Biochemist: The surface our antibody Fv covers is mostly helical, with a neighbouring loop and strand edge. It belongs to the NIF system FeS cluster assembly NifU C-terminal domain-containing protein from Candidatus Komeilibacteria.

The target sequence: MKKKIESILARIRPALNFDGGDIELIKIDAKNRAVFIRFTGMCSHCSISEITLKHLVEREIKRSFPSIATIVAVS

The starting Fv: VH: EVQLQQSGAEIVRSGASVKLSCAASGFTIRRALIHWVKQRPEQGLEWIGWIVPLLDLEAYAPKFQGKATMTADTSSNTAYLQLSRLTSEDTAVYFCNGQRIFVKGGYIDYWGQGTTLTVSS VL: DVLMTQTPLSLPVSLGDQASISCRSSQSLVYESGTNVLEWYLQKPGQSPKLLIYKASNRFSGVPDRFSGSGSGTDFTLKISRVEAEDLGVYYCFQLVQLPATFGGGTKLEIK

Predicted starting complex, target first:
Amino acid sequence: MKKKIESILARIRPALNFDGGDIELIKIDAKNRAVFIRFTGMCSHCSISEITLKHLVEREIKRSFPSIATIVAVS
Amino acid sequence: EVQLQQSGAEIVRSGASVKLSCAASGFTIRRALIHWVKQRPEQGLEWIGWIVPLLDLEAYAPKFQGKATMTADTSSNTAYLQLSRLTSEDTAVYFCNGQRIFVKGGYIDYWGQGTTLTVSS
Amino acid sequence: DVLMTQTPLSLPVSLGDQASISCRSSQSLVYESGTNVLEWYLQKPGQSPKLLIYKASNRFSGVPDRFSGSGSGTDFTLKISRVEAEDLGVYYCFQLVQLPATFGGGTKLEIK
Repeated sequence: MKKKIESILARIRPALNFDGGDIELIKIDAKNRAVFIRFTGMCSHCSISEITLKHLVEREIKRSFPSIATIVAVS
Repeated sequence: EVQLQQSGAEIVRSGASVKLSCAASGFTIRRALIHWVKQRPEQGLEWIGWIVPLLDLEAYAPKFQGKATMTADTSSNTAYLQLSRLTSEDTAVYFCNGQRIFVKGGYIDYWGQGTTLTVSS
Repeated sequence: DVLMTQTPLSLPVSLGDQASISCRSSQSLVYESGTNVLEWYLQKPGQSPKLLIYKASNRFSGVPDRFSGSGSGTDFTLKISRVEAEDLGVYYCFQLVQLPATFGGGTKLEIK
């Protein structure tokens, strides 16, 4: 699971890096079916951007792991 | 100067299809979040969906699935909204909105001027 | 879908009055970091909508300080401390925390 999720994030990362952003996997909570990620390099008023990217990450992870209940973006 | 220039007013027969355009200048739509919004005469705003060309990401409101198709042409820096099987319910003003989703280059929230679509029988 | 309910539907005011517009969401708009992700837009007659407030309380660039947003969870308020003629139009709240994104029904700010 971890390696597949990392490969999913790796496909997204170049788009973020182009504009100075990044994404990292923080942890996988298998008991609560949750994946914790962090976005970096986001601007202070770009909450919509983070939410949009979270929707993308959620879509891609759930394609491989439909049992995942939630994606949590931590600060 | 950032600008979203939408195509001109359209009168189209019921049952036909139409493709509305939203041409950007002053920023690159490939890295933008593009929303499409519908406003029927004397009515409120209704979200159609959004597209992020760079990420191959889109979502539609359920009532527009099968009705609307959002695309982008990065070579012409233009986003498109195609509406199919037009009915009188599709008579509205259609707005595009462009937002920046990445850090570099500052925040953008710009609206096109809207395109009036009239569906005739 | 997240239902966004605005009150009042119409708000007649005199210039210089304070105006207060309510938006209630059917689900919490708190994003996981604790941020309330609620936007306010103004559509002046014959114009496109324009962003006023993001994250429930932050004024967008160029928005006068007479506009203020507040609230949390499901209950949000936009206030205008001294209404000016350029403030007339229809105000919409908007959320993108849950797809599909949804607008409130609108509040028309008008004279008298």

Structural biologist: All structures and binding effects here are computed, not measured. Numbering runs sequentially along each chain, and binder residues are marked VH or VL. Each step builds on the current lead, initially the starting Fv.

Biochemist: What does V to P at position 103 of VH, in CDR-H3, do?

Structural biologist: It is predicted to be neutral and is not kept. Valine lies against target G41, M42 and C43, whereas proline meets M42 and C46, shifting contact along the same loop.

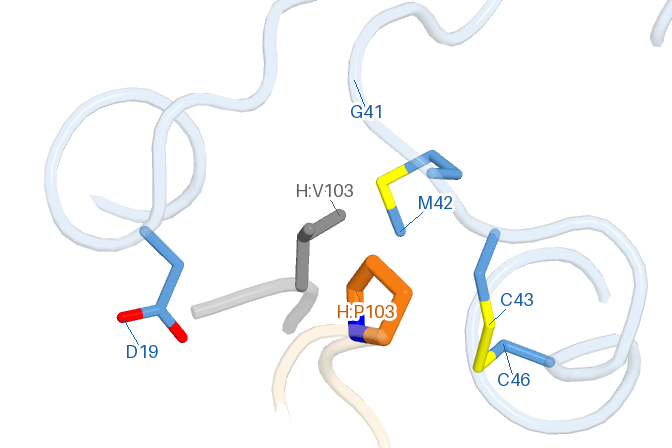
V to P at VH position 103, with the old side chain gray, the new one orange, and target D19, G41, M42, C43 and C46 blue. These views use one predicted model apiece and draw its polar contacts as dashes; only those that persist from model to model count as bonds in the text.

Biochemist: And V to K at position 103 of VH?

Structural biologist: Computed binding holds about level, so valine stays. Lysine only grazes target C43, while VH L55 picks up target A15. Close packing at VH 103 seems dispensable.

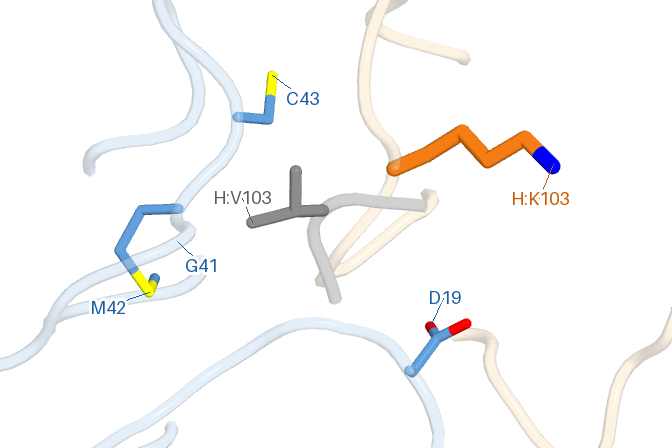
V to K at VH position 103, beside target D19, G41, M42 and C43.

Biochemist: In the same loop, I to W at position 101 of VH?

Structural biologist: That is a comparable predicted binder, and isoleucine remains. Tryptophan preserves the backbone hydrogen bond and packing with target S49 and also reaches L53, but VH D56 loses its backbone bond to target R59.

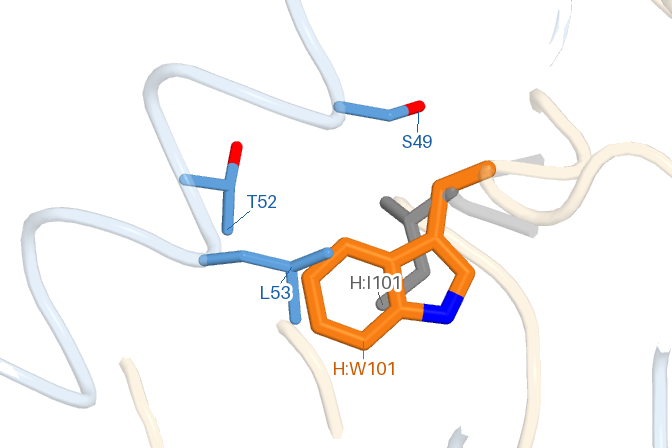
I to W at VH position 101, with target S49, T52 and L53.

Biochemist: What about S to N at position 33 of VL, in CDR-L1?

Structural biologist: Computed binding hardly moves, and serine stays. Neither residue makes lasting contact with the target.

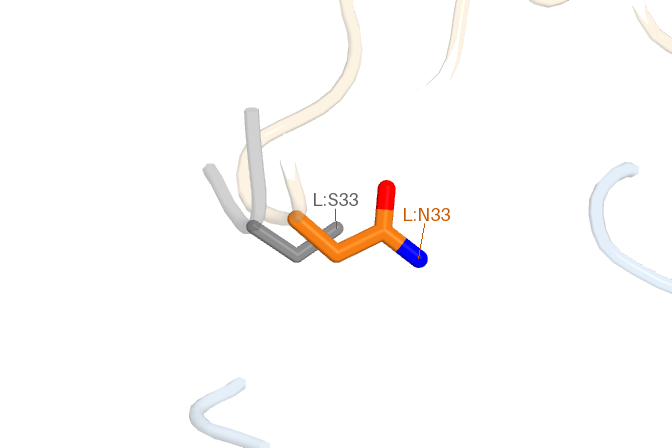
S to N at VL position 33, with no target residue near enough to draw.

Biochemist: And L to R at position 55 of VH, in CDR-H2?

Structural biologist: The replacement is predicted to be deleterious and is dropped. Leucine rests against target L56. The arginine variant cannot be placed reliably, so its contacts are unknown, but a charge plausibly suits this hydrophobic patch poorly.

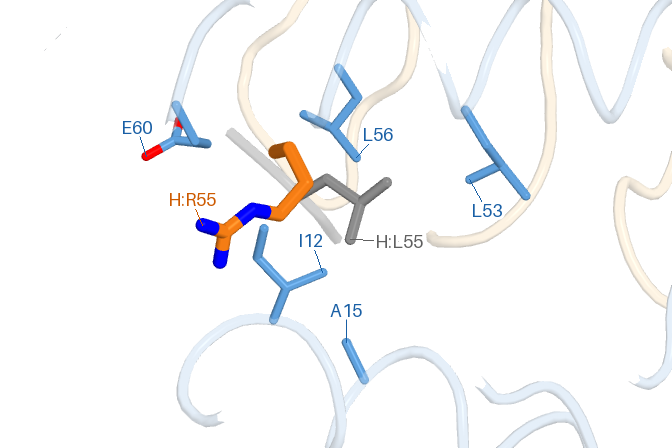
L to R at VH position 55, among target I12, A15, L53, L56 and E60.

Biochemist: What comes of combining L to Q at position 33 and K to D at position 104 of VH with L to M at position 96 of VL?

Structural biologist: Together they are predicted to be neutral, and none is adopted. In CDR-H1, VH Q33 adds a hydrogen bond to target T52. In CDR-H3, VH D104 loses lysine's packing and backbone bond with target D19. In CDR-L3, VL M96 exchanges a backbone bond to target H55 for glancing contacts. Gains and losses may cancel, but they cannot be separated here.

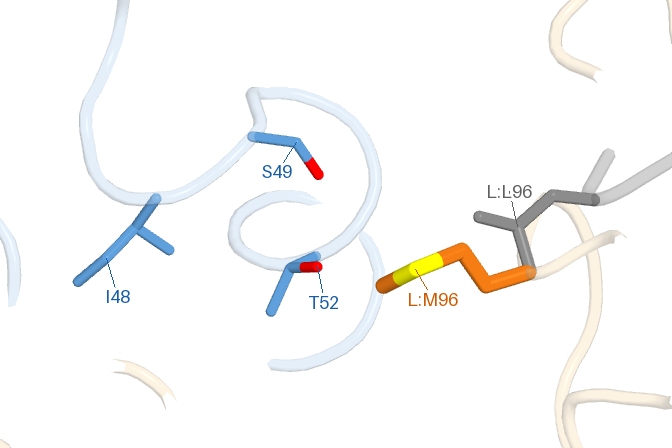
L to M at VL position 96, near target I48, S49 and T52.

Biochemist: How does V to L at position 37 of VL, in CDR-L1, fare?

Structural biologist: Predicted binding is much the same, so valine stays. Both side chains touch target I51. Elsewhere, CDR-H2 contacts rearrange and VL E32 loses its salt bridge to target K54.

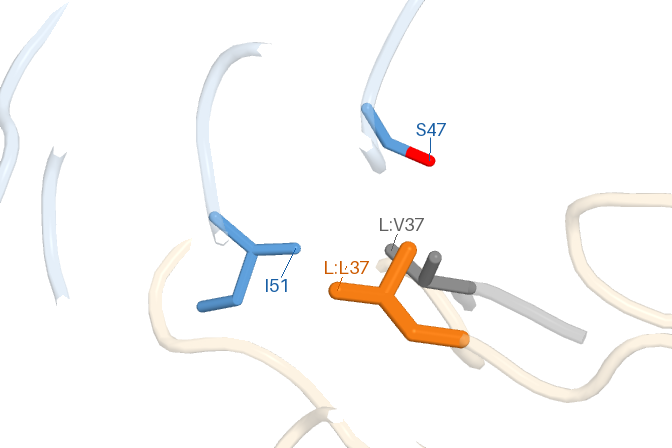
V to L at VL position 37, with target S47 and I51.

Biochemist: And Y to I at position 31 of VL, in that loop?

Structural biologist: It is predicted to be neutral and is set aside. Tyrosine spans target E50, I51 and K54, while isoleucine retains only I51. That hydrophobic contact may be enough here.

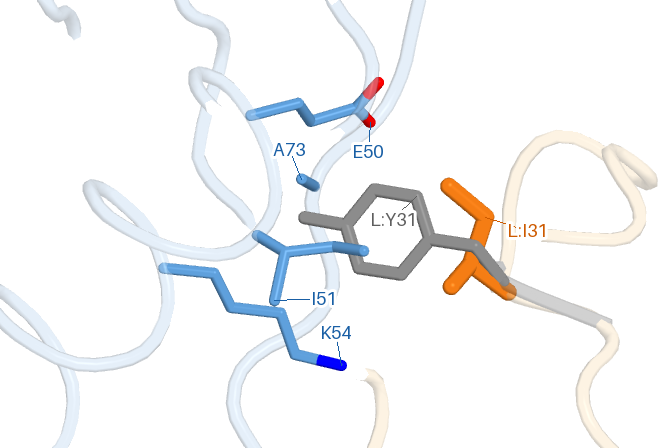
Y to I at VL position 31, facing target E50, I51, K54 and A73.

Biochemist: What about E to L at position 39 of VL, also in CDR-L1?

Structural biologist: Computed binding is essentially unchanged, and glutamate remains. Either residue sits against target I48. Leucine seems the more natural partner for that nonpolar side chain, but changes elsewhere, including loss of the VL E32 salt bridge, may offset any benefit.

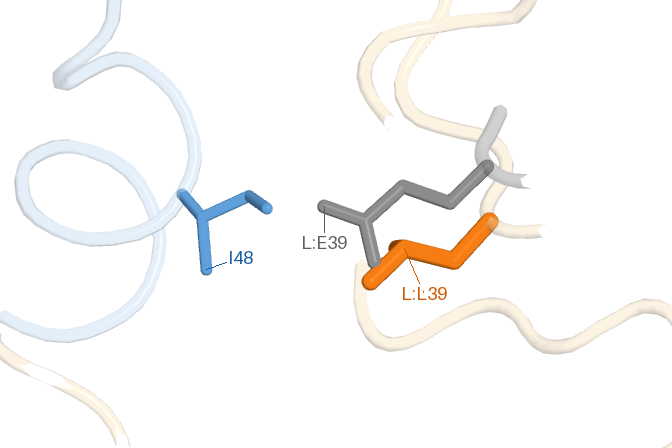
E to L at VL position 39, beside target I48.

Biochemist: In CDR-L2, K to R at position 55 of VL?

Structural biologist: This gives a similar predicted binder, so the current lead stands. Arginine does what lysine does, donating a hydrogen bond to the backbone of target S44 and lying along H45 and S47.

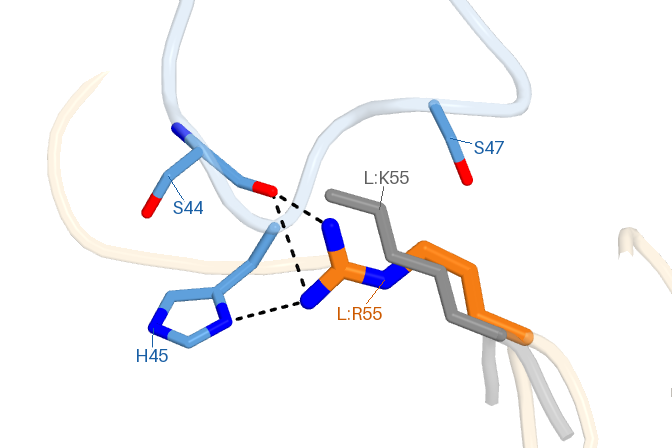
K to R at VL position 55, with target S44, H45 and S47.

Biochemist: What happens with L to F at position 55 and D to N at position 56 of VH, plus S to T at position 33 of VL?

Structural biologist: Computed binding goes up, and all three enter the current lead. VH F55 keeps leucine's contact with target L56, extends to A15 and L53, and bonds through its backbone to R59. VH N56 retains aspartate's backbone bond to target R59, and VL T33 just brushes target E50 and A73. Fuller coverage of the hydrophobic patch by the ring is a plausible cause, but no variant isolates it.

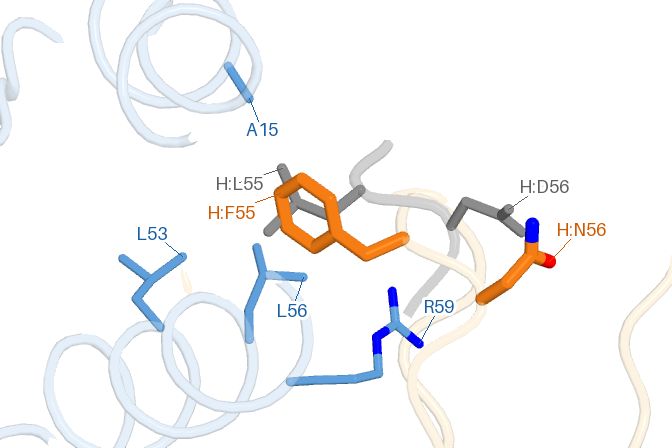
L to F at VH position 55 and D to N at VH position 56, with target A15, L53, L56 and R59.

Biochemist: On that background, L to M at position 96 of VL by itself?

Structural biologist: The prediction is neutral, and leucine stays. Leucine now rests on target I48, whereas the more flexible methionine only skims I48, I51, T52 and H55.

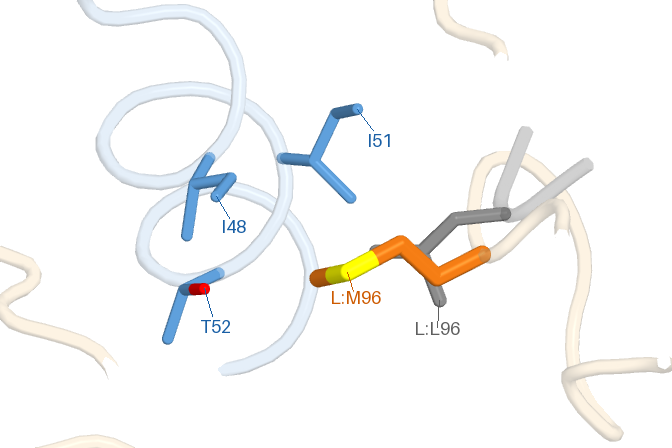
L to M at VL position 96, near target I48, I51 and T52.

Biochemist: And I to V at position 101 of VH?

Structural biologist: Computed binding stays about level, so isoleucine is retained. The smaller valine keeps both the backbone bond to target S49 and the contact with T52. Given the tryptophan result, side-chain size appears to matter little here.

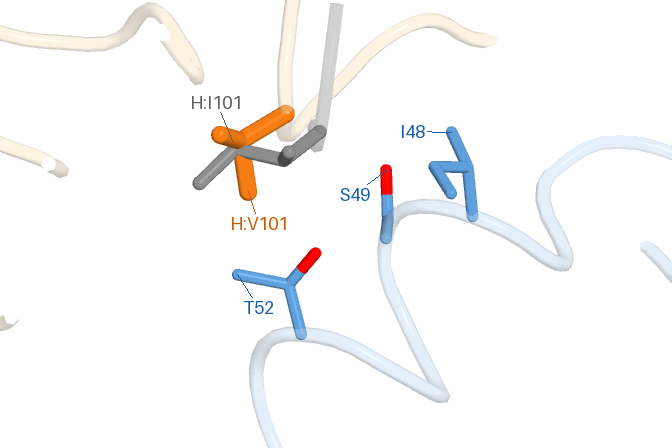
I to V at VH position 101, with target I48, S49 and T52.

Biochemist: What about L to F at position 57 of VH, in CDR-H2?

Structural biologist: That makes a better predicted binder, which becomes the current lead. Phenylalanine holds leucine's contacts with target L56 and R59 and adds H55, so its broad ring may cover this helix more fully. VH F55 and N56 lose their backbone bonds to target R59, while VL Y31 gains a hydrogen bond to target E50 and VL L96 a backbone bond to target H55. Those shifts may contribute too.

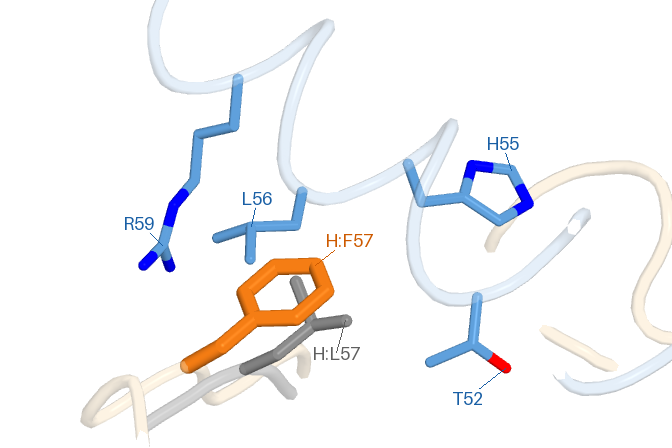
L to F at VH position 57, beside target T52, H55, L56 and R59.

Biochemist: In CDR-H3, G to I at position 105 of VH?

Structural biologist: It is predicted to be neutral and is not carried forward. Glycine has no persistent target contact, and the added side chain merely grazes target H45.

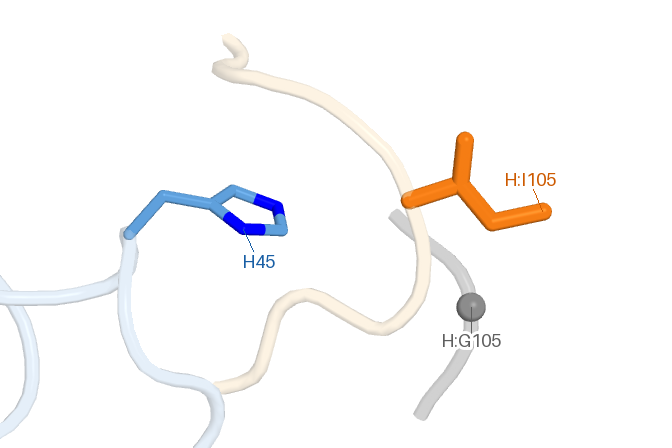
G to I at VH position 105, near target H45.

Biochemist: And E to D at position 32 of VL, in CDR-L1?

Structural biologist: This replacement is predicted to be beneficial and joins the current lead. Aspartate preserves the salt bridge with target K54, moves its packing from V72 to A73, and accepts a hydrogen bond from the A73 backbone. The shorter side chain probably places its carboxylate where it can serve both partners.

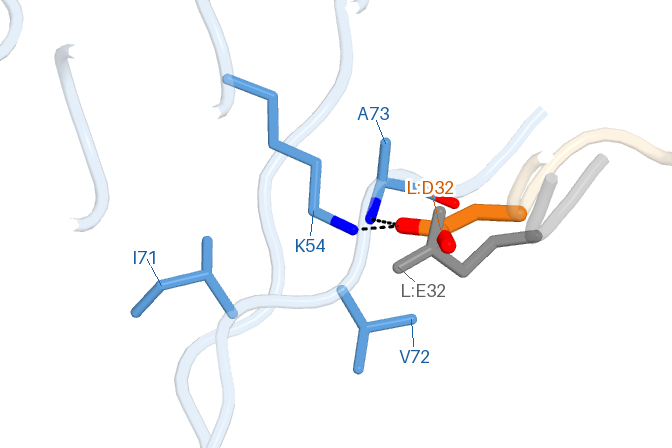
E to D at VL position 32, with target K54, I71, V72 and A73.

Biochemist: Which design comes out best overall?

Structural biologist: The one carrying VH F55, N56 and F57 with VL D32 and T33. It is a far better predicted binder than the start, with moderate confidence in its modelled interface.

Its sequence: VH: EVQLQQSGAEIVRSGASVKLSCAASGFTIRRALIHWVKQRPEQGLEWIGWIVPLFNFEAYAPKFQGKATMTADTSSNTAYLQLSRLTSEDTAVYFCNGQRIFVKGGYIDYWGQGTTLTVSS VL: DVLMTQTPLSLPVSLGDQASISCRSSQSLVYDTGTNVLEWYLQKPGQSPKLLIYKASNRFSGVPDRFSGSGSGTDFTLKISRVEAEDLGVYYCFQLVQLPATFGGGTKLEIK

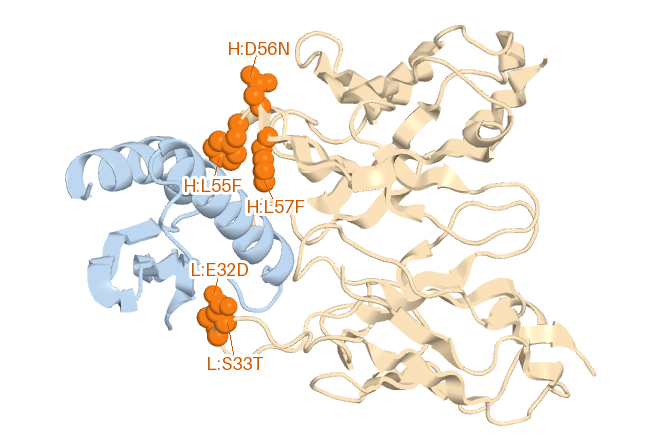
The whole final complex, with the target pale blue, the binder pale orange, and side chains that differ from the start as orange spheres.

Biochemist: So what does this target want from a binder?

Structural biologist: The predictions favor large hydrophobic side chains in CDR-H2: phenylalanine at VH 57 against target H55, L56 and R59, and probably at VH 55 against target I12, A15, L53 and L56, though that evidence comes from a combined step. At VL 32 they favor a short acidic residue linking target K54 with the A73 backbone.

Around these, VH F102 covers target A15, L16, D19 and L53, and the backbone of VH 100 and 101 bonds to target S49. CDR-L3 engages target H55, and either lysine or arginine at VL 55 bonds to target S44. Extra bulk at VH 101, VH 105 or VL 37 brings no clear predicted gain. The thing to avoid is arginine at VH 55 and, by inference, other charges on that hydrophobic patch.